# Mutating a nanobody against a Roseibium SH3 domain-containing protein

Target, an SH3 domain-containing protein from Roseibium (possibly a single domain of it): MIWSFSKRFGVGIGMAAIAALPLHAQLLTVPVMEHATEDWDTCGQGQVYGLKSDGDGFLAVRTGPGSQFDKIDEVYNNDKVFLFDQHGDWFGVLYGVQEIDCGPINGSKPAVRPGAKAGWVHRDWVRVIAG

Starting nanobody, numbered sequentially along its chain: DVQLVESGGGVVQPGGSLRLSCVASGYDLYFLPFGWYRQAPGKEREKVAHISLNGSTNYADSAKGRFTISRDESKNTVYLQMNSLRPEDTAAYYCRAYNFLRGESYWGQGTLVTVSS

Here is the predicted structure of the unmutated complex.
Amino acid sequence: MIWSFSKRFGVGIGMAAIAALPLHAQLLTVPVMEHATEDWDTCGQGQVYGLKSDGDGFLAVRTGPGSQFDKIDEVYNNDKVFLFDQHGDWFGVLYGVQEIDCGPINGSKPAVRPGAKAGWVHRDWVRVIAG
Amino acid sequence: DVQLVESGGGVVQPGGSLRLSCVASGYDLYFLPFGWYRQAPGKEREKVAHISLNGSTNYADSAKGRFTISRDESKNTVYLQMNSLRPEDTAAYYCRAYNFLRGESYWGQGTLVTVSS
Repeated sequence: MIWSFSKRFGVGIGMAAIAALPLHAQLLTVPVMEHATEDWDTCGQGQVYGLKSDGDGFLAVRTGPGSQFDKIDEVYNNDKVFLFDQHGDWFGVLYGVQEIDCGPINGSKPAVRPGAKAGWVHRDWVRVIAG
Repeated sequence: DVQLVESGGGVVQPGGSLRLSCVASGYDLYFLPFGWYRQAPGKEREKVAHISLNGSTNYADSAKGRFTISRDESKNTVYLQMNSLRPEDTAAYYCRAYNFLRGESYWGQGTLVTVSS
């Protein structure tokens, strides 16, 4: 059994073998996928923006690409998100860290990075940072 | 529904220069990584240059020091400046964009470059 303890505001669940560090505590209904490619970037950098002070003041992070999926977290103006996936008007992102390796991978798989959380956010409140 | 259109090919003498352009249209694309590829008659298509989302560039050994990839975000256009051209640079040149958010590639139809003495 792998024991998982989220130290960054979540709870992890482990399987089968005892290990020191956890998987992401919040299971997604739709995983955020990292798409395989030869030598291209697998992610891009985005920034949350445009949330109005007279609204909710946050961007919901959800378990899947749609408002019908459960909200599991919140992000705010100027928060950094890393864009890996897209379904319709929703970005699949990793977040909660300052840097992520976007290097190429073998085979498409769920996106996982140390210390990062994953979820789905509406694209209207995220701008892509070109570098 | 996504189109990449190359232009700027032509016939030049050895040592000459050309600038290729690749214009993206027909979609609401974000700023994507781009590459240039080429295929000479009877040869496999090969990568020439790549520009990442963050602006980092990579070149095939045959292109280093002679070719420069760049982009103009305001025009949704990627360029390949080719200097010191050689007969072995003769090929059809293709632009490629990669949509990492969906795992999809888009290819142009190509522009012909002929370097002849």

All structures and binding effects here are computed, not measured.

## 1. Y30→D + L53→V + G55→N

The nanobody's L53, in CDR2, rests against target G44, while its Y30 (CDR1) and G55 (CDR2) graze target V128 and A130, respectively. Together, these mutations probably make no difference to binding, so the starting design remains the current lead. V53 only brushes target D41 and I129 through G131, and D30 and N55 find no steady partner. The original contacts seem to contribute little.

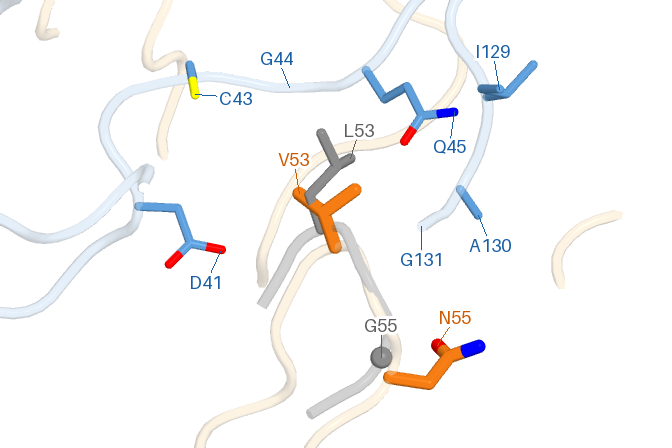
L53→V and G55→N near target G44 and I129 through G131, with old side chains gray, new ones orange and target residues blue. The close-ups each come from a single predicted structure, whose polar contacts are dashed; the text follows the consensus of the predictions, so the two can differ.

## 2. L101→F

In CDR3, L101 lies against target L83, F84, D85, Q86 and F91, and its backbone hydrogen-bonds to target H35 and Q86. In silico, L101→F should lower affinity. Phenylalanine reaches the same residues but loses the backbone bond to Q86, suggesting that the ring holds the loop out of position.

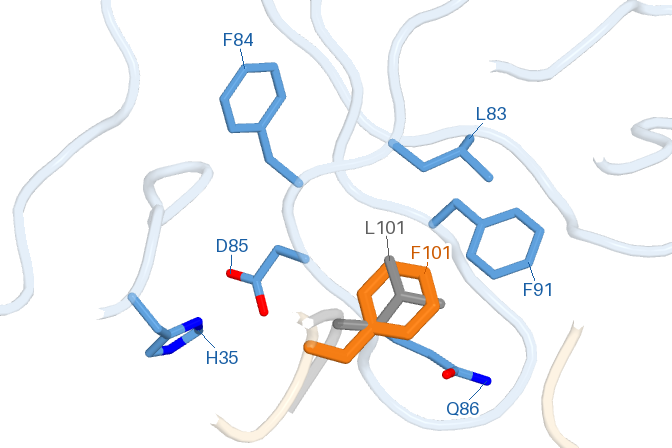
L101→F beside target H35, L83 through Q86, and F91.

## 3. S52→G

S52, in CDR2, skims target D41. When S52→G is introduced, the modelled complex is no different in strength, and the current lead stays. Glycine makes no steady contact, so the serine was probably adding little.

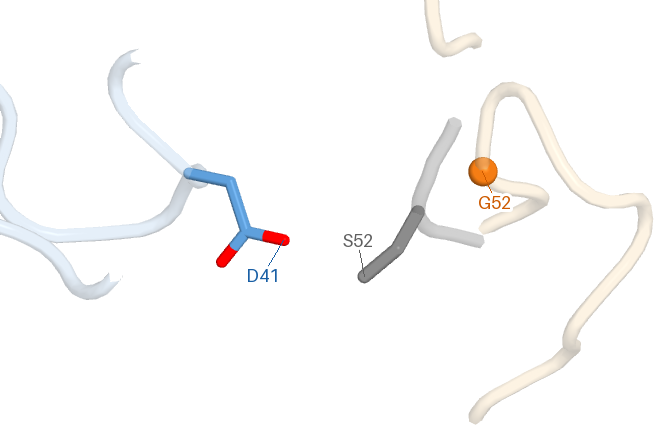
S52→G beside target D41.

## 4. F100→I

The CDR3 residue F100 covers target T42, C43, G44 and L83. As far as predicted binding goes, F100→I is neutral and is not kept. Isoleucine retains only C43, but the nanobody's F31 now reaches target L83, perhaps compensating.

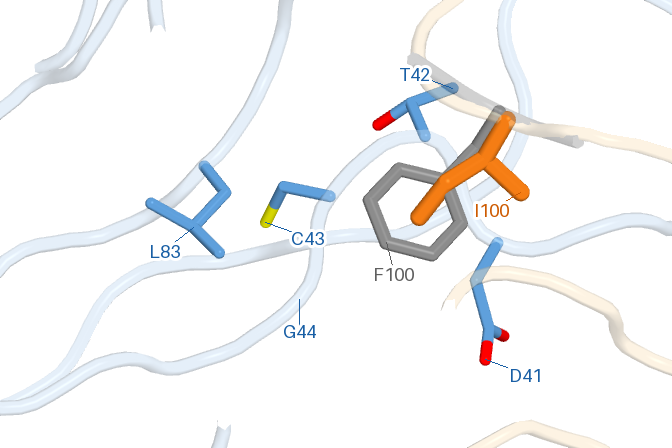
F100→I beside target T42 through G44 and L83.

## 5. G35→W

The nanobody's G35 lightly touches target W40. Against the current lead, the G35→W variant is predicted to bind worse. The new tryptophan leans on target D39 and hydrogen-bonds to it, but the nanobody's P33, H50 and R96 all lose target W40, with the first two shifting to target D41. The bulky ring probably fills space that W40 needs.

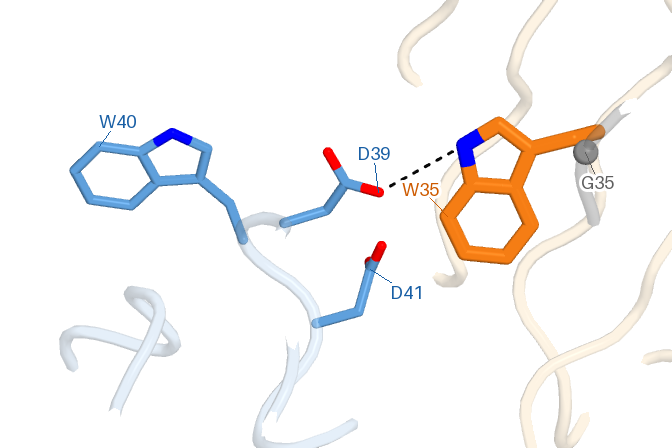
G35→W beside target D39, W40 and D41.

## 6. Y30→F + G35→S + L101→Y

The nanobody's Y30 and G35 graze target V128 and W40, respectively, while L101 sits on the target patch around L83 and F91. This combination probably impairs binding severely. No reliable bound arrangement emerges, so contacts cannot explain the result. Candidates 2 and 5 cast suspicion on positions 101 and 35, but neither mutation is isolated here.

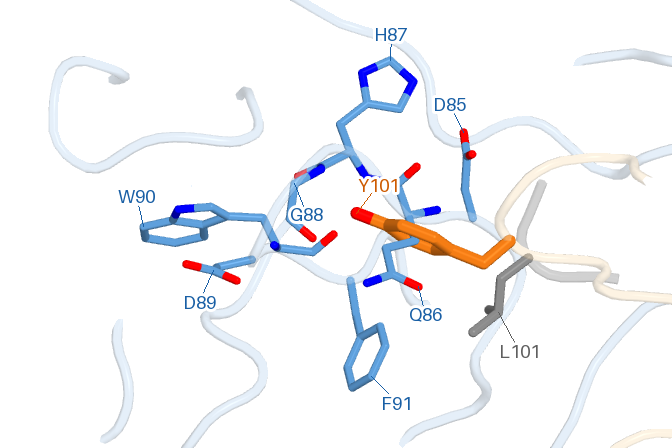
L101→Y, laid onto the earlier design's pose, near target D85 through F91.

## 7. Y30→L + S52→K + L53→I

The nanobody's Y30 and S52 just reach target V128 and D41, respectively, and L53 meets target G44. In silico, these mutations should raise affinity, and the candidate becomes the current lead. K52 lies against target D41, I53 moves to target A130, and L30 has no steady contact. A positive charge beside aspartate is a plausible gain, though the three effects cannot be separated.

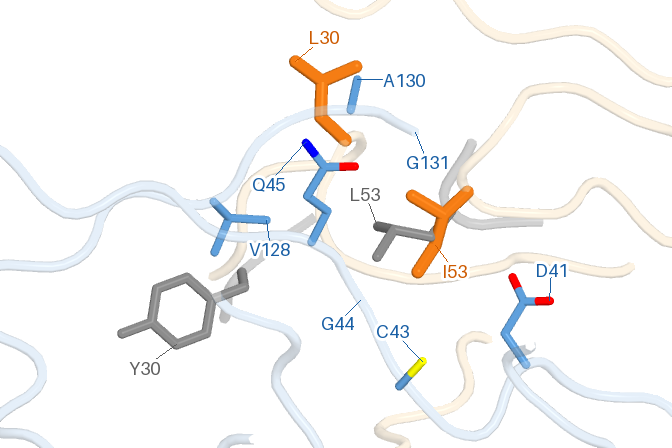
L53→I and Y30→L near target G44, V128 and A130.

## 8. P33→N + F100→S + R102→L

P33, in CDR1, rests on target W40. In CDR3, F100 spans target T42 through G44 and L83, and R102 brushes target H35. When these mutations are introduced, the predicted complex is weaker. N33 keeps W40 and L102 reaches target Q86, but S100 holds only T42, and the nanobody's L101 loses target F84. Reduced CDR3 packing may outweigh the contacts gained.

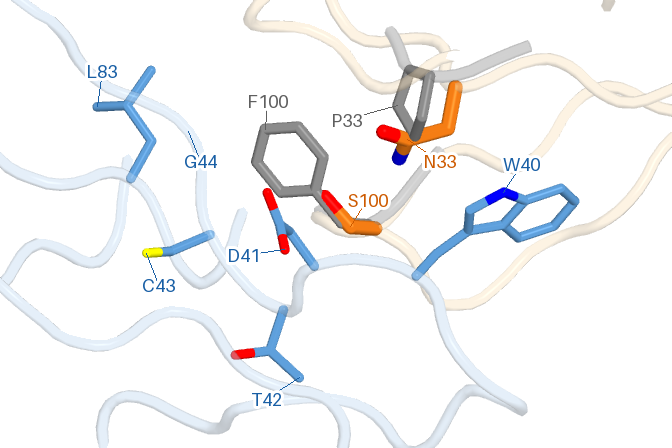
F100→S and P33→N near target W40 through G44 and L83.

## 9. F100→S

Here only F100 changes, from its seat on target T42, C43, G44 and L83. For predicted binding, F100→S is strongly detrimental. Serine touches only T42, hydrogen-bonding to its backbone. Since isoleucine was tolerated, the position seems to need hydrophobic bulk, though not necessarily a ring.

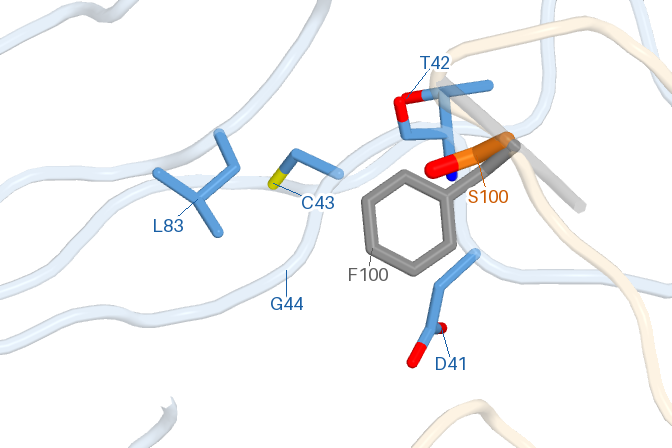
F100→S beside target T42 through G44 and L83.

## 10. L29→V + F31→L + P33→N

In the current lead's CDR1, L29 has no steady partner, F31 contacts target V128, and P33 contacts target W40. This variant is predicted to bind far better and becomes the current lead. All three positions keep those roles. Elsewhere, the nanobody's N54 gains target A130 and F100 gains target G131, while L101 loses its packing against target Q86. A reshaped CDR1 may seat the other loops better, but these small shifts hardly explain so large a gain, and no single mutation can take the credit.

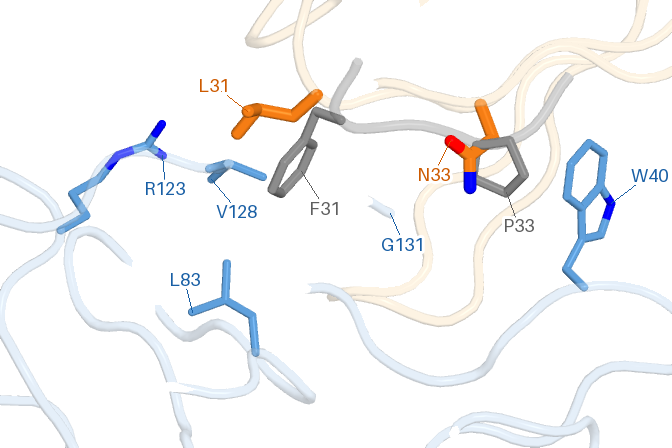
F31→L and P33→N near target W40, V128 and G131.

## 11. N33→M

The nanobody's N33 sits against target W40. N33→M probably impairs binding. Methionine keeps W40 and adds target D41. Other contacts also form, yet the two gained in candidate 10, with target A130 and G131, disappear. The longer side chain may push the nanobody away from the target's C-terminal end.

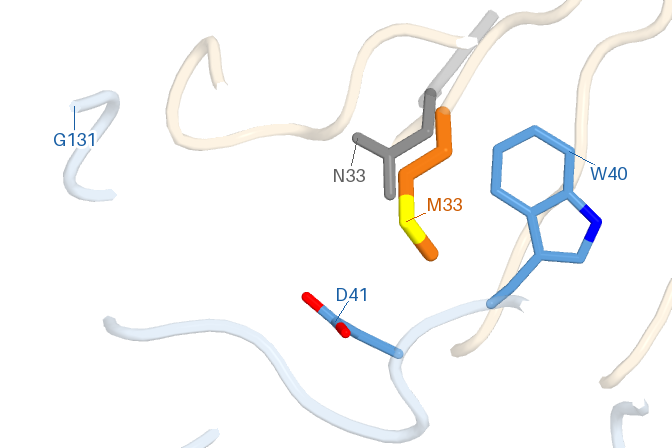
N33→M beside target W40, D41 and G131.

## 12. H50→Y

H50, in CDR2, also flanks target W40. In silico, H50→Y should lower affinity. Tyrosine still touches W40, and the nanobody's framework K47 gains a salt bridge to target D39. The contacts do not explain the loss, though the larger ring may fit less comfortably.

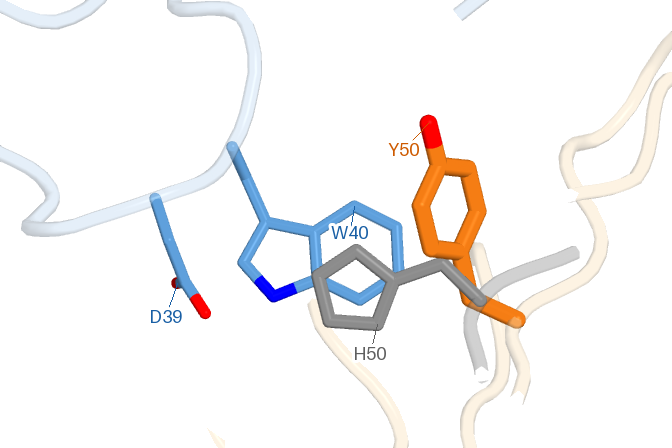
H50→Y beside target D39 and W40.

## 13. K52→F

In the current lead, K52 forms a salt bridge with target D41. When K52→F is introduced, the modelled complex is much weaker. Phenylalanine gives up the bridge and turns to target W40. Glycine matched serine earlier without any charge, so the cost may reflect both the lost ion pair and an intrusive ring.

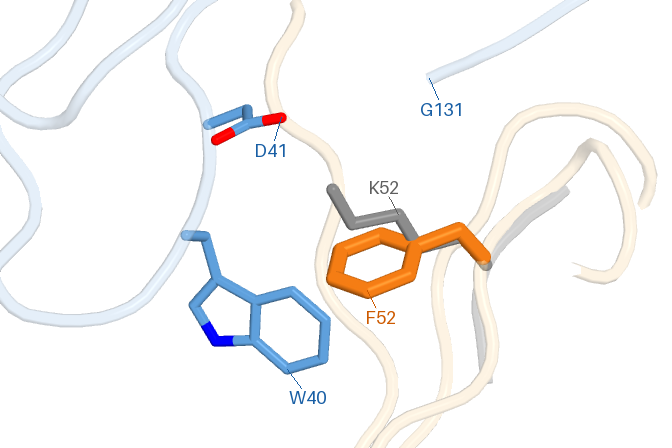
K52→F beside target W40, D41 and G131.

## 14. Y98→I

Y98, in CDR3, lies against target T37 and W40. As far as computed binding goes, Y98→I is beneficial, giving a new current lead. Isoleucine keeps both contacts while its neighbors rearrange. The nanobody's framework Y37 trades a hydrogen bond to target D39 for packing and a hydrogen bond with W40. Its R96 releases both of those target residues, and K47 takes over the salt bridge to D39. The smaller side chain may let W40 settle against the framework.

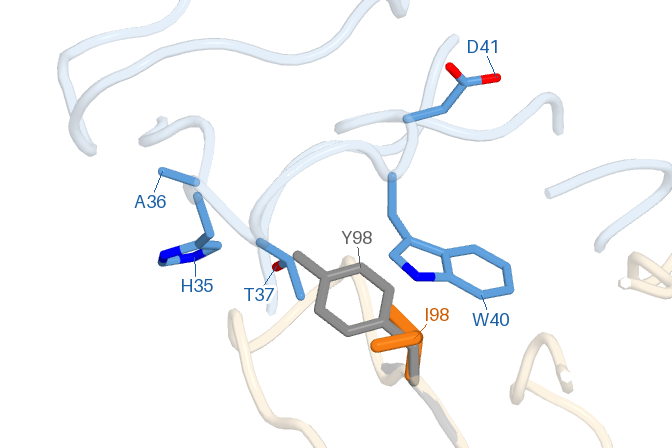
Y98→I beside target T37 and W40.

## 15. R96→N

R96, at the base of CDR3, now forms a salt bridge with target E38. Compared with the current lead, R96→N is predicted to bind far worse. Asparagine hydrogen-bonds to target W40 but gives up E38. The nanobody's Y37 also loses W40, and K47 loses target D39. Arginine's reach and charge probably hold this acidic loop in place.

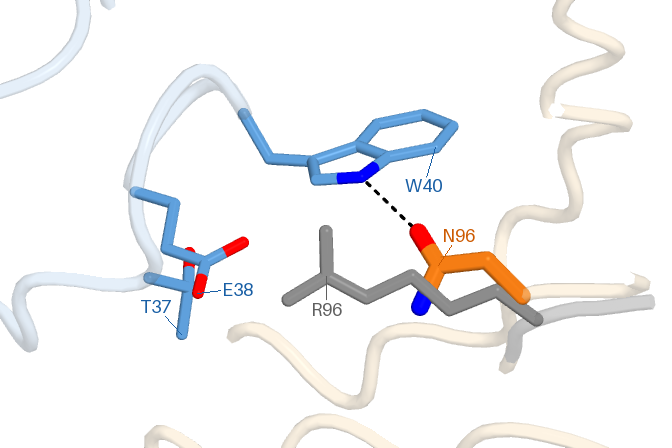
R96→N beside target T37, E38 and W40.

## 16. D28→E + I53→Y + N54→V

D28, in CDR1, pairs with target R123. In CDR2, I53 contacts target V128, A130 and G131, and N54 contacts A130. These mutations probably impair binding greatly. E28 loses the salt bridge despite keeping its charge, Y53 retains only V128, and V54 touches V128 and A130. The nanobody gains contacts with target Q86 and F91, but its Y37 and F100 lose packing against target W40 and T42, respectively. The interface may have shifted, with no one mutation clearly responsible.

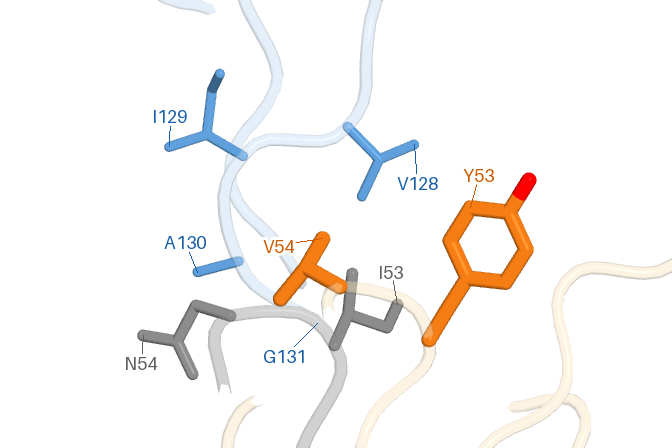
N54→V and I53→Y beside target V128 through G131.

## What the target wants from a binder

The best design overall is candidate 14, which carries L29→V + Y30→L + F31→L + P33→N + S52→K + L53→I + Y98→I. It has a confidently modelled interface and is predicted to bind far better than the start.

Final nanobody: DVQLVESGGGVVQPGGSLRLSCVASGYDVLLLNFGWYRQAPGKEREKVAHIKINGSTNYADSAKGRFTISRDESKNTVYLQMNSLRPEDTAAYYCRAINFLRGESYWGQGTLVTVSS

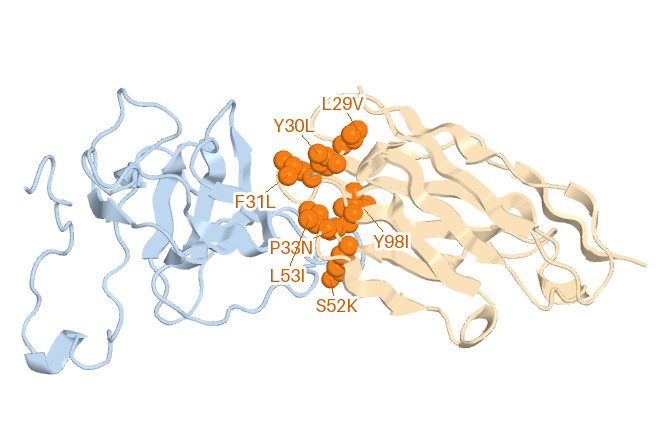
The final complex, with the target pale blue, the nanobody pale orange and side chains that differ from the start as orange spheres.

The predictions favor enclosing target W40 without crowding it, using the nanobody's N33, Y37, H50 and I98 and leaving glycine at 35. Around it, they favor positive side chains facing the target's acidic loop: the nanobody's K47, K52 and R96 meet target D39, D41 and E38, respectively.

In CDR3, they favor a sizeable hydrophobic residue at 100, over target C43, and leucine at 101, against target L83 and F91 with its backbone bonds intact. The best design also sets its aliphatic L31 and I53 against the target's V128 to G131 stretch and pairs its D28 with target R123, although these positions were only changed in combinations.

The predictions argue against methionine at nanobody position 33, bulkier rings at 35, 50, 52 or 101, and small polar residues at 96 or 100. A new hydrogen bond does not appear to repay the loss of established packing or a salt bridge.